Student: The target is a bacterial protein containing a transcriptional coactivator p15 (PC4) C-terminal domain. Its sequence, possibly a single domain, is: MDKTISTFSKNKFQEIRIGIREFKGNDLIDIRIWTMTQGTEEMVPTAKGVSMNINLLKDLKKAIAEVEEILKENKMLDKE

The starting nanobody is: QVQLQESGGGLVQPGGSLRLSCAASGFRVKDNDLYWVRQAPEKGLEWVSTIAAVGGETYYKDSVKGRFTVSRDNAKNTLYLQMNSLKPEDAAQYYCARVEDDDGTGEAKMYRGQGTQVTVSS

Computed backbone of the complex, before any changes:
Amino acid sequence: MDKTISTFSKNKFQEIRIGIREFKGNDLIDIRIWTMTQGTEEMVPTAKGVSMNINLLKDLKKAIAEVEEILKENKMLDKE
Amino acid sequence: QVQLQESGGGLVQPGGSLRLSCAASGFRVKDNDLYWVRQAPEKGLEWVSTIAAVGGETYYKDSVKGRFTVSRDNAKNTLYLQMNSLKPEDAAQYYCARVEDDDGTGEAKMYRGQGTQVTVSS
């Protein structure tokens, strides 16, 4: 399966795309910076990102939840 | 001096194949993320494919996925685009490009060659 699932802005010129892709027979979660370039009508992918086997989804979710907990404990959520 | 020289374009019938080459000098293809982009008449520049320096991972625009293959030969310092099952909408001037690494403060600079023309007609 090759599909962009979610996209959100990183800054005025870049976005983060999260998707599912296949590479060399492996199903991967891809998290990657896409950027505006001079001249192109659409953003292009950069090498700044990570691809991981979909079998790591549970580990990724756990890690993000732990980051969220630390941010809550330090009152860092909902900053401007 | 950094240079990129595209070649291999030409006239093909729908369903045909072409292999584009991009000879690089002034930098090593193995150390740089490299791109194929294209421009049809009276249209903007369209991203087609990327090959990453680290790991050699490849990325494709949806409309060419499964038909086009980007590759490189580090010993020849050359980037390739194998184009199969060509369609009239693939007709364009094709460029290989290097996109300068940036910190997100503006649009990334793109350095490309003179391009090579691909024409698809019966």
């Amino acid at each position: 399966m090759d599909k962009t699932i979610s996209t959100f802005s990183k800054n005025k010129f870049q976005e983060i795309r999260i998707g599912i892709r296949e590479f060399k027979g492996n199903d991967l979660i891809d998290i990657r910076i896409w950027t505006m370039t001079q001249g192109t009508e659409e953003m292009v992918p950069t090498a700044k990102g990570v691809s991981m086997n979909i079998n790591l989804l549970k580990d990724l979710k756990k890690a993000i939840a732990e980051v969220e907990e630390i941010l809550k404990e330090n009152k860092m959520l909902d900053k401007e | 001096q950094v240079q990129l020289q595209e070649s291999g374009g030409g006239l093909v019938q729908p369903g045909g194949s072409l292999r584009l080459s991009c000879a690089a000098s002034g930098f090593r293809v193995k150390d740089n993320d490299l791109y194929w982009v294209r421009q049809a008449p009276e249209k903007g520049l369209e991203w087609v494919s990327t090959i990453a320096a680290v790991g050699g991972e490849t990325y494709y625009k949806d409309s060419v996925k499964g038909r086009f293959t980007v590759s490189r030969d580090n010993a020849k310092n050359t980037l390739y685009l194998q184009m199969n099952s060509l369609k009239p909408e693939d007709a364009a001037q094709y460029y290989c490009a290097r996109v300068e690494d940036d910190d997100g403060t503006g649009e990334a600079k793109m350095y490309r060659g003179q391009g090579t023309q691909v024409t698809v007609s019966s």

What is the site like?

Tutor: Numbering sequentially along each chain, the target's strands carry charged R21, D30 and R32 alongside aromatic F23 and W34. Its loops supply F13, K24 and the stretch from M36 to K48. All structures and effects here come from comparing computer predictions, not from measurements.

Student: What does Y59E do in the binder's CDR2 loop?

Tutor: The starting nanobody has no reliable placement on the target, so its contacts are unknown. Computed binding goes down, and the placement stays uncertain.

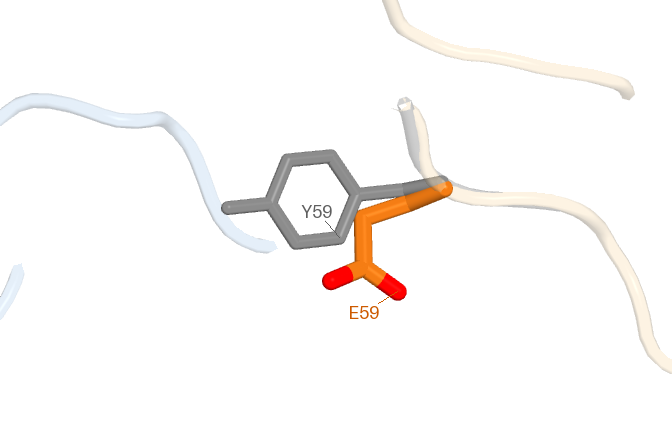
Y59E, with the old binder overlaid on the new pose: the old side chain is gray, the new one orange, and no target residues (blue in close-ups) are near enough to draw. Throughout, dashed lines are the polar contacts of just the one model drawn; the discussion ignores those that don't recur across predictions.

Student: And Y35F, removing a hydroxyl in CDR1?

Tutor: It is predicted to weaken binding. Without a trustworthy pose, the hydroxyl's role is unclear.

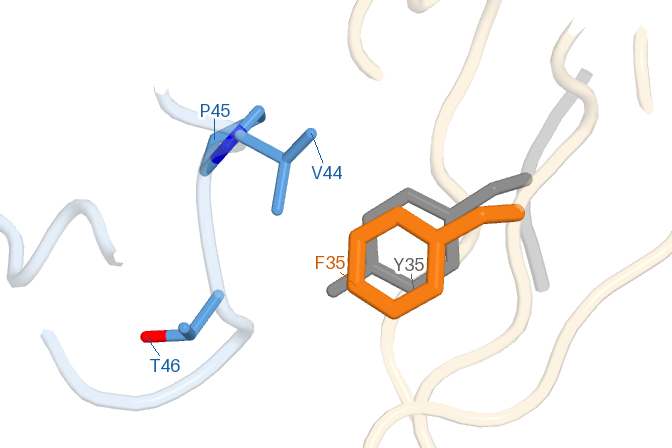
Y35F with target V44, P45 and T46.

Student: What about K109N, removing a positive charge in CDR3?

Tutor: That is predicted to destabilize the complex, whose arrangement remains unresolved.

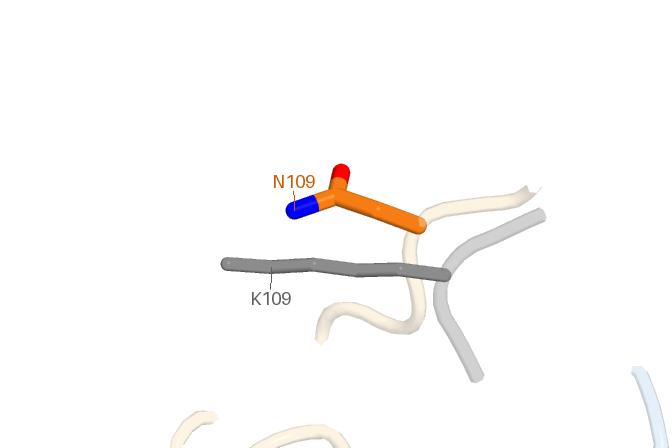
K109N, with the old binder overlaid on the new pose and no target residue nearby.

Student: Suppose Y35R comes together with E107Y in CDR3?

Tutor: Computed binding goes down. There are no dependable contacts, and neither mutation can be blamed alone.

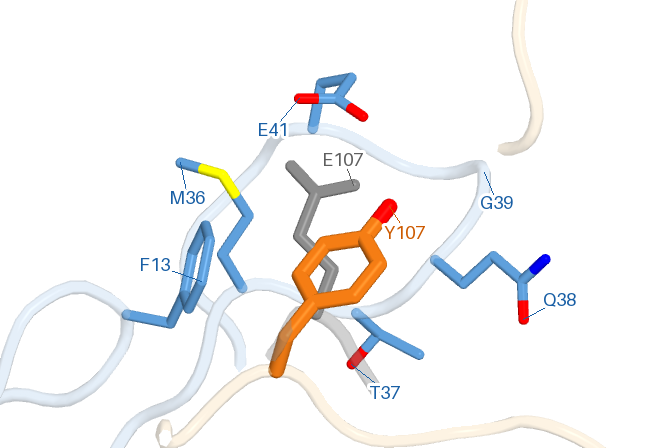
E107Y with target residues including F13, M36, T37 and Q38.

Student: How does M110S, a smaller, polar residue in CDR3, fare?

Tutor: It is predicted to weaken binding, again with no settled pose to explain why.

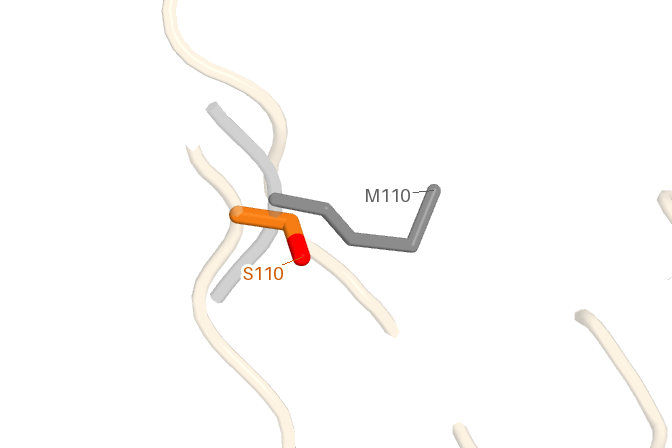
M110S, with the old binder overlaid on the new pose and no target residue nearby.

Student: And D102L, making an acidic CDR3 position hydrophobic?

Tutor: Computed binding goes down, and the nanobody's placement is still doubtful.

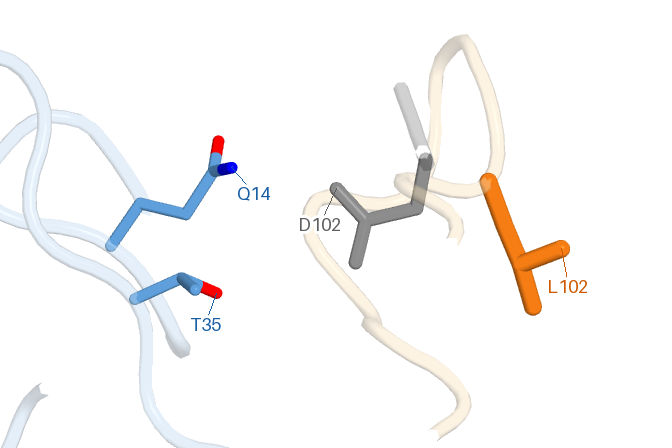
D102L with target Q14 and T35.

Student: What about D102N, an amide at that position?

Tutor: This is predicted to strengthen binding, so it replaces the starting design as the parent, on which further mutations are built and judged. A credible pose appears, but N102 has no consistent target partner, so contacts don't explain the gain. Losing the charge seems insufficient, since leucine also removes it.

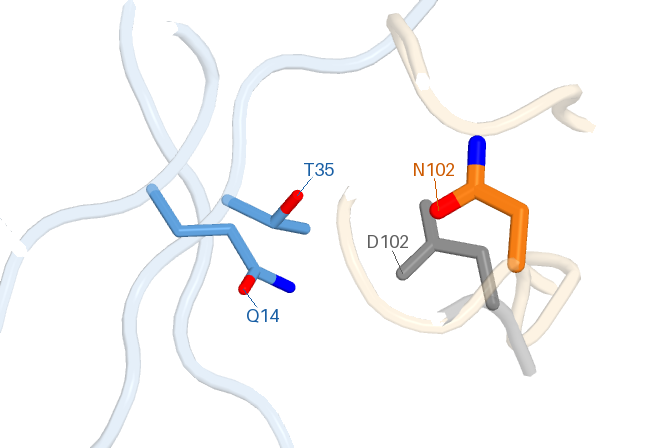
D102N with target Q14 and T35.

Student: What happens with T58N in CDR2?

Tutor: The backbone of T58 hydrogen-bonds to target R21. With asparagine, computed binding goes down sharply and the pose becomes unreliable. Threonine's branched side chain may help hold that backbone in position.

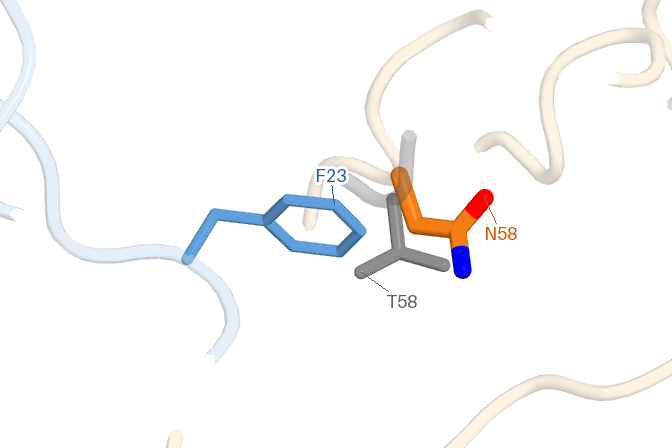
T58N overlaid on the parent's pose, with target F23.

Student: And T50W, also in CDR2?

Tutor: T50 rests against target P45. The mutation is predicted to stabilize the complex and is kept in the parent. W50 lies against target R32, P45, T46 and A47 and hydrogen-bonds to the P45 backbone. Its broad ring probably covers enough surface to outweigh a lost hydrogen bond from binder D33 to the target's A47 backbone.

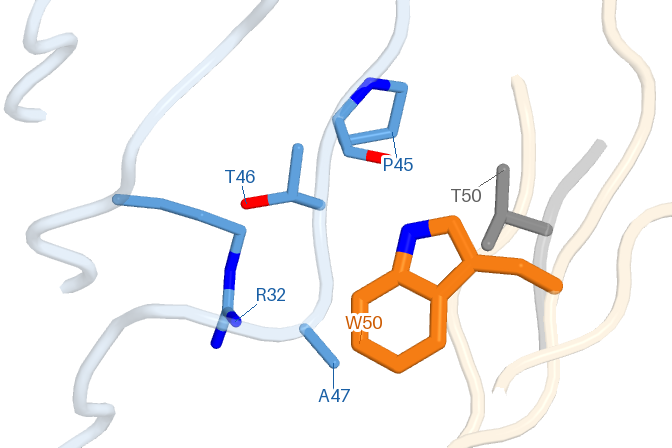
T50W with target R32, P45, T46 and A47.

Student: How does another aromatic, W50Y, compare with tryptophan and those contacts?

Tutor: Computed binding goes down. Tyrosine still meets target P45, T46 and A47, but loses R32 and moves its hydrogen bond to the A47 backbone. Binder E57 also no longer sits near the like charge of target D30, which apparently cannot make up for the smaller ring.

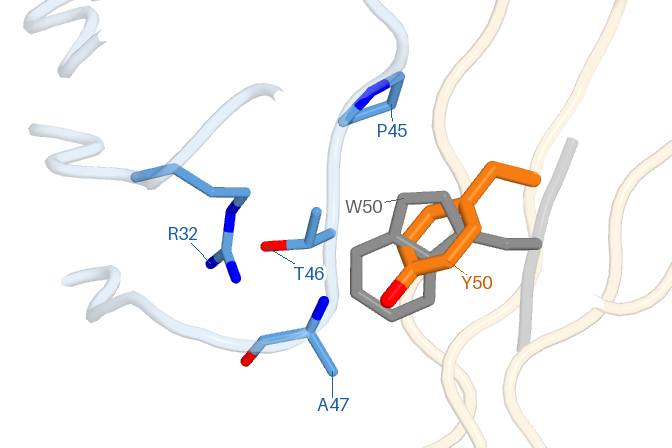
W50Y with target R32, P45, T46 and A47.

Student: What about the reversion W50T together with K109L?

Tutor: W50 spans target R32 and the P45 loop, while K109 leans on target Q38. The pair is predicted to weaken binding. L109 retains Q38, and binder W47's backbone gains a hydrogen bond to target E42, but T50 reaches only P45. Losing tryptophan is the likely cost, given its earlier effect alone.

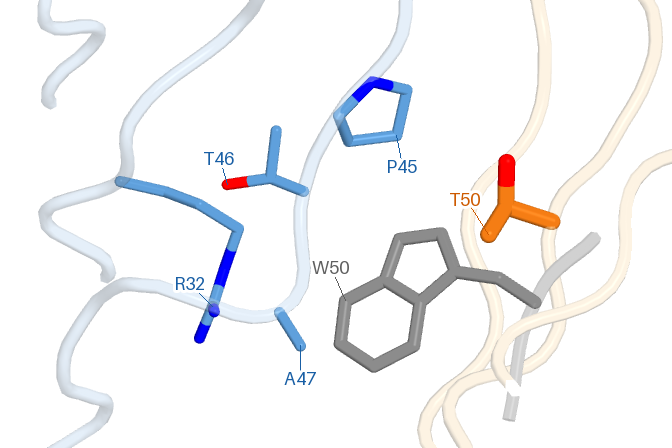
W50T with target R32, P45, T46 and A47.

Student: And Y35V with Y59W?

Tutor: Y35 touches target V44 and hydrogen-bonds to the P45 backbone; Y59 lies against target R21, R32 and P45. This design is predicted to destabilize the complex. V35 makes no lasting contact, and W59 trades P45 for D30. Either could contribute, as both give up a hold on P45.

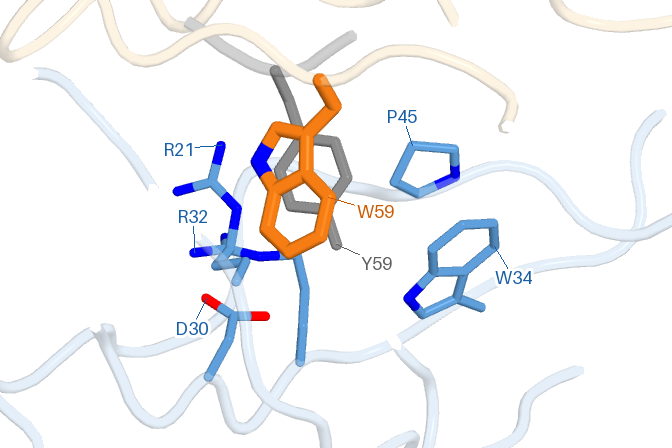
Y59W with target R21, D30, R32, W34 and P45.

Student: What if Y59T alone replaces the tyrosine touching target R21, R32 and P45?

Tutor: Computed binding goes down. Threonine only grazes R21, suggesting that it is too short to span the arginines and proline.

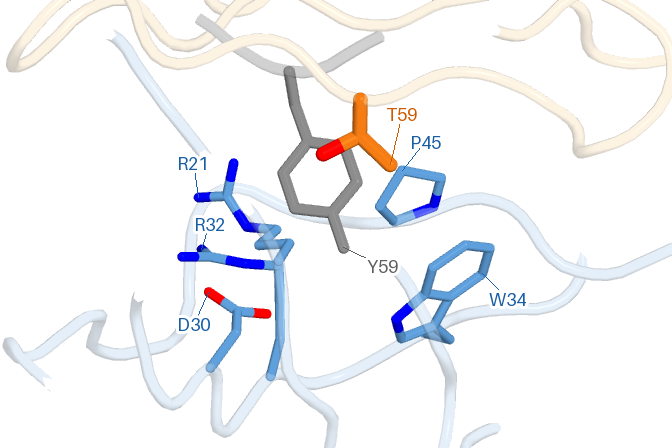
Y59T with target R21, D30, R32, W34 and P45.

Student: What does G106F do in CDR3?

Tutor: G106 just brushes target F13. Computed binding is about the same, so the parent stays. Phenylalanine also only skims F13, so the two rings apparently form no useful stack.

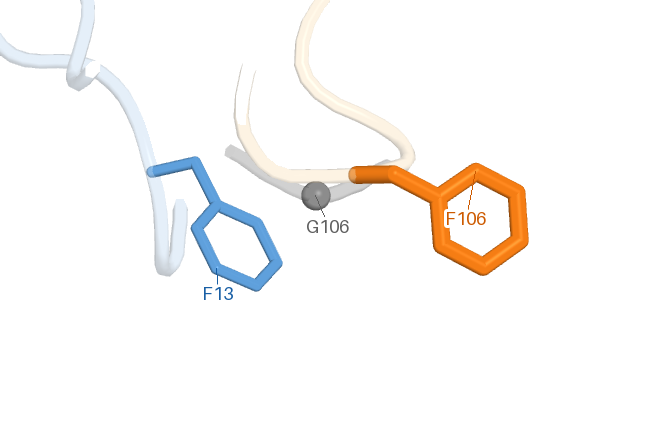
G106F with target F13.

Student: And K109N, this time on the present parent?

Tutor: K109 rests on target Q38. Computed binding holds roughly level, and lysine stays. Asparagine hydrogen-bonds to Q38, perhaps an even exchange. The same mutation lowers computed binding in the starting design, so background matters.

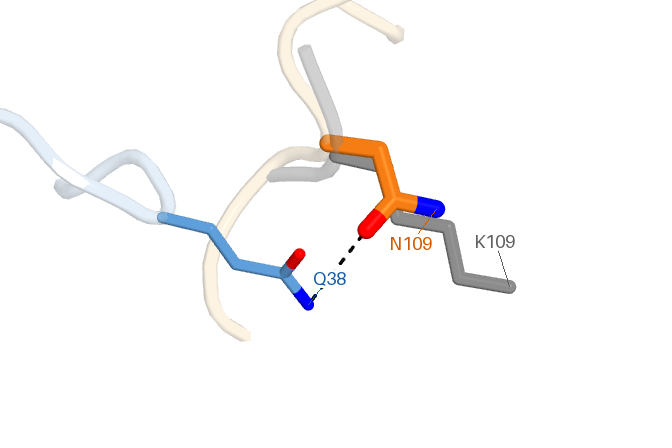
K109N with target Q38.

Student: What about E57M in CDR2 with E107Y?

Tutor: E57 forms salt bridges with target R21 and R32 but sits near negatively charged D30. E107 touches target F13 and M36. Together the mutations are predicted to strengthen binding greatly, and this becomes the parent.

M57 lies against target F23 and D30, while Y107 keeps F13 and M36 and adds T37 and Q38. Binder D33 regains its bond to A47, and binder G55's backbone bonds to target K24, although W50 loses contact with A47 and Y59 with R32. Less repulsion and broader packing plausibly outweigh the lost salt bridges, but neither mutation is tested alone.

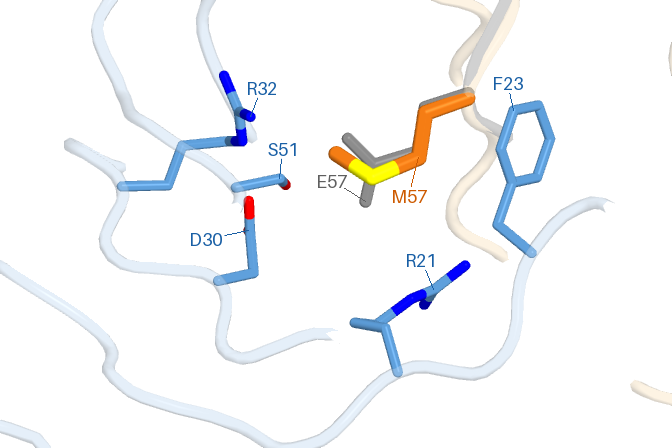
E57M, with the old binder overlaid on the new pose, beside target R21, F23, D30, R32 and S51.

Student: How does G106D fare?

Tutor: G106 now lightly touches target F13 and M36. Computed binding is essentially unchanged, so glycine stays. Aspartate merely brushes F13, which fits a position at the interface's edge.

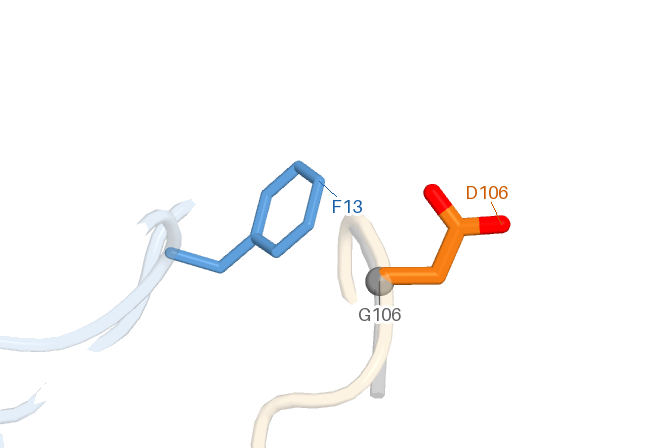
G106D with target F13.

Student: And G106D combined with K30R in CDR1?

Tutor: Binder K30 has no regular target partner, and G106 has only those glancing contacts. The pair leaves computed binding about where it is and is not kept. Binder K109 picks up contact with target Q38, but R30 stays unengaged and D106 only grazes F13, probably too little to matter.

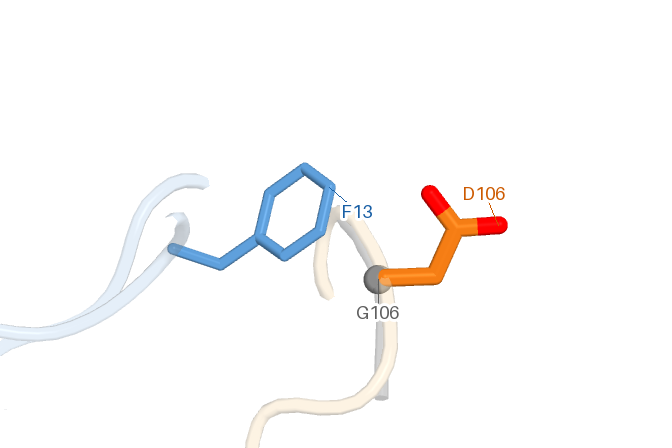
G106D in the double mutant, with target F13.

Student: Which design is best overall?

Tutor: The one carrying T50W, E57M, D102N and E107Y. Its computed binding is far above the starting design's, with moderate confidence in the predicted interface.

Its sequence is: QVQLQESGGGLVQPGGSLRLSCAASGFRVKDNDLYWVRQAPEKGLEWVSWIAAVGGMTYYKDSVKGRFTVSRDNAKNTLYLQMNSLKPEDAAQYYCARVEDNDGTGYAKMYRGQGTQVTVSS

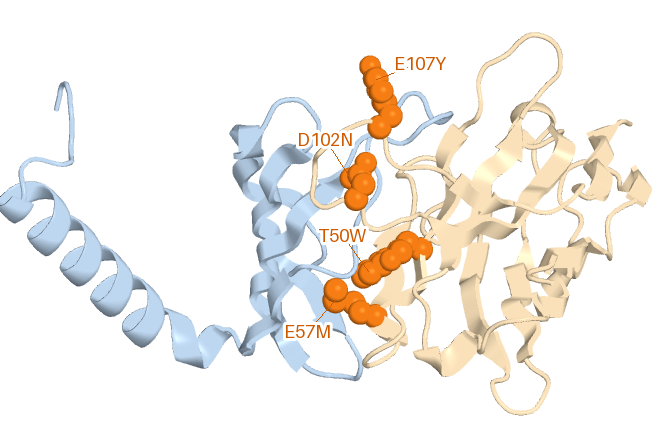
The whole final complex, with the target pale blue, the binder pale orange and the mutated side chains as orange spheres.

Student: So what does this target want from a binder?

Tutor: The predictions favor broad packing around target P45, with tryptophan at binder position 50, tyrosines at 35 and 59, and framework W47. They also favor, as a pair, methionine at 57 against target F23 and tyrosine at 107 across F13 and M36 to Q38. Asparagine is preferred at 102, for reasons the contacts leave open.

Backbone hydrogen bonds join binder T58 to target R21, A108 to M36 and Q38, and L45 to E41. Salt bridges link binder D101 and D103 to target K48, and binder K61 to target E42. Of these binder positions, only 58 is probed by mutation.

Positions 30 and 106 appear indifferent to the changes tried. The predictions argue against smaller side chains at 50 or 59, removing the hydroxyl at 35, serine at 110 and, especially, asparagine in place of threonine at 58.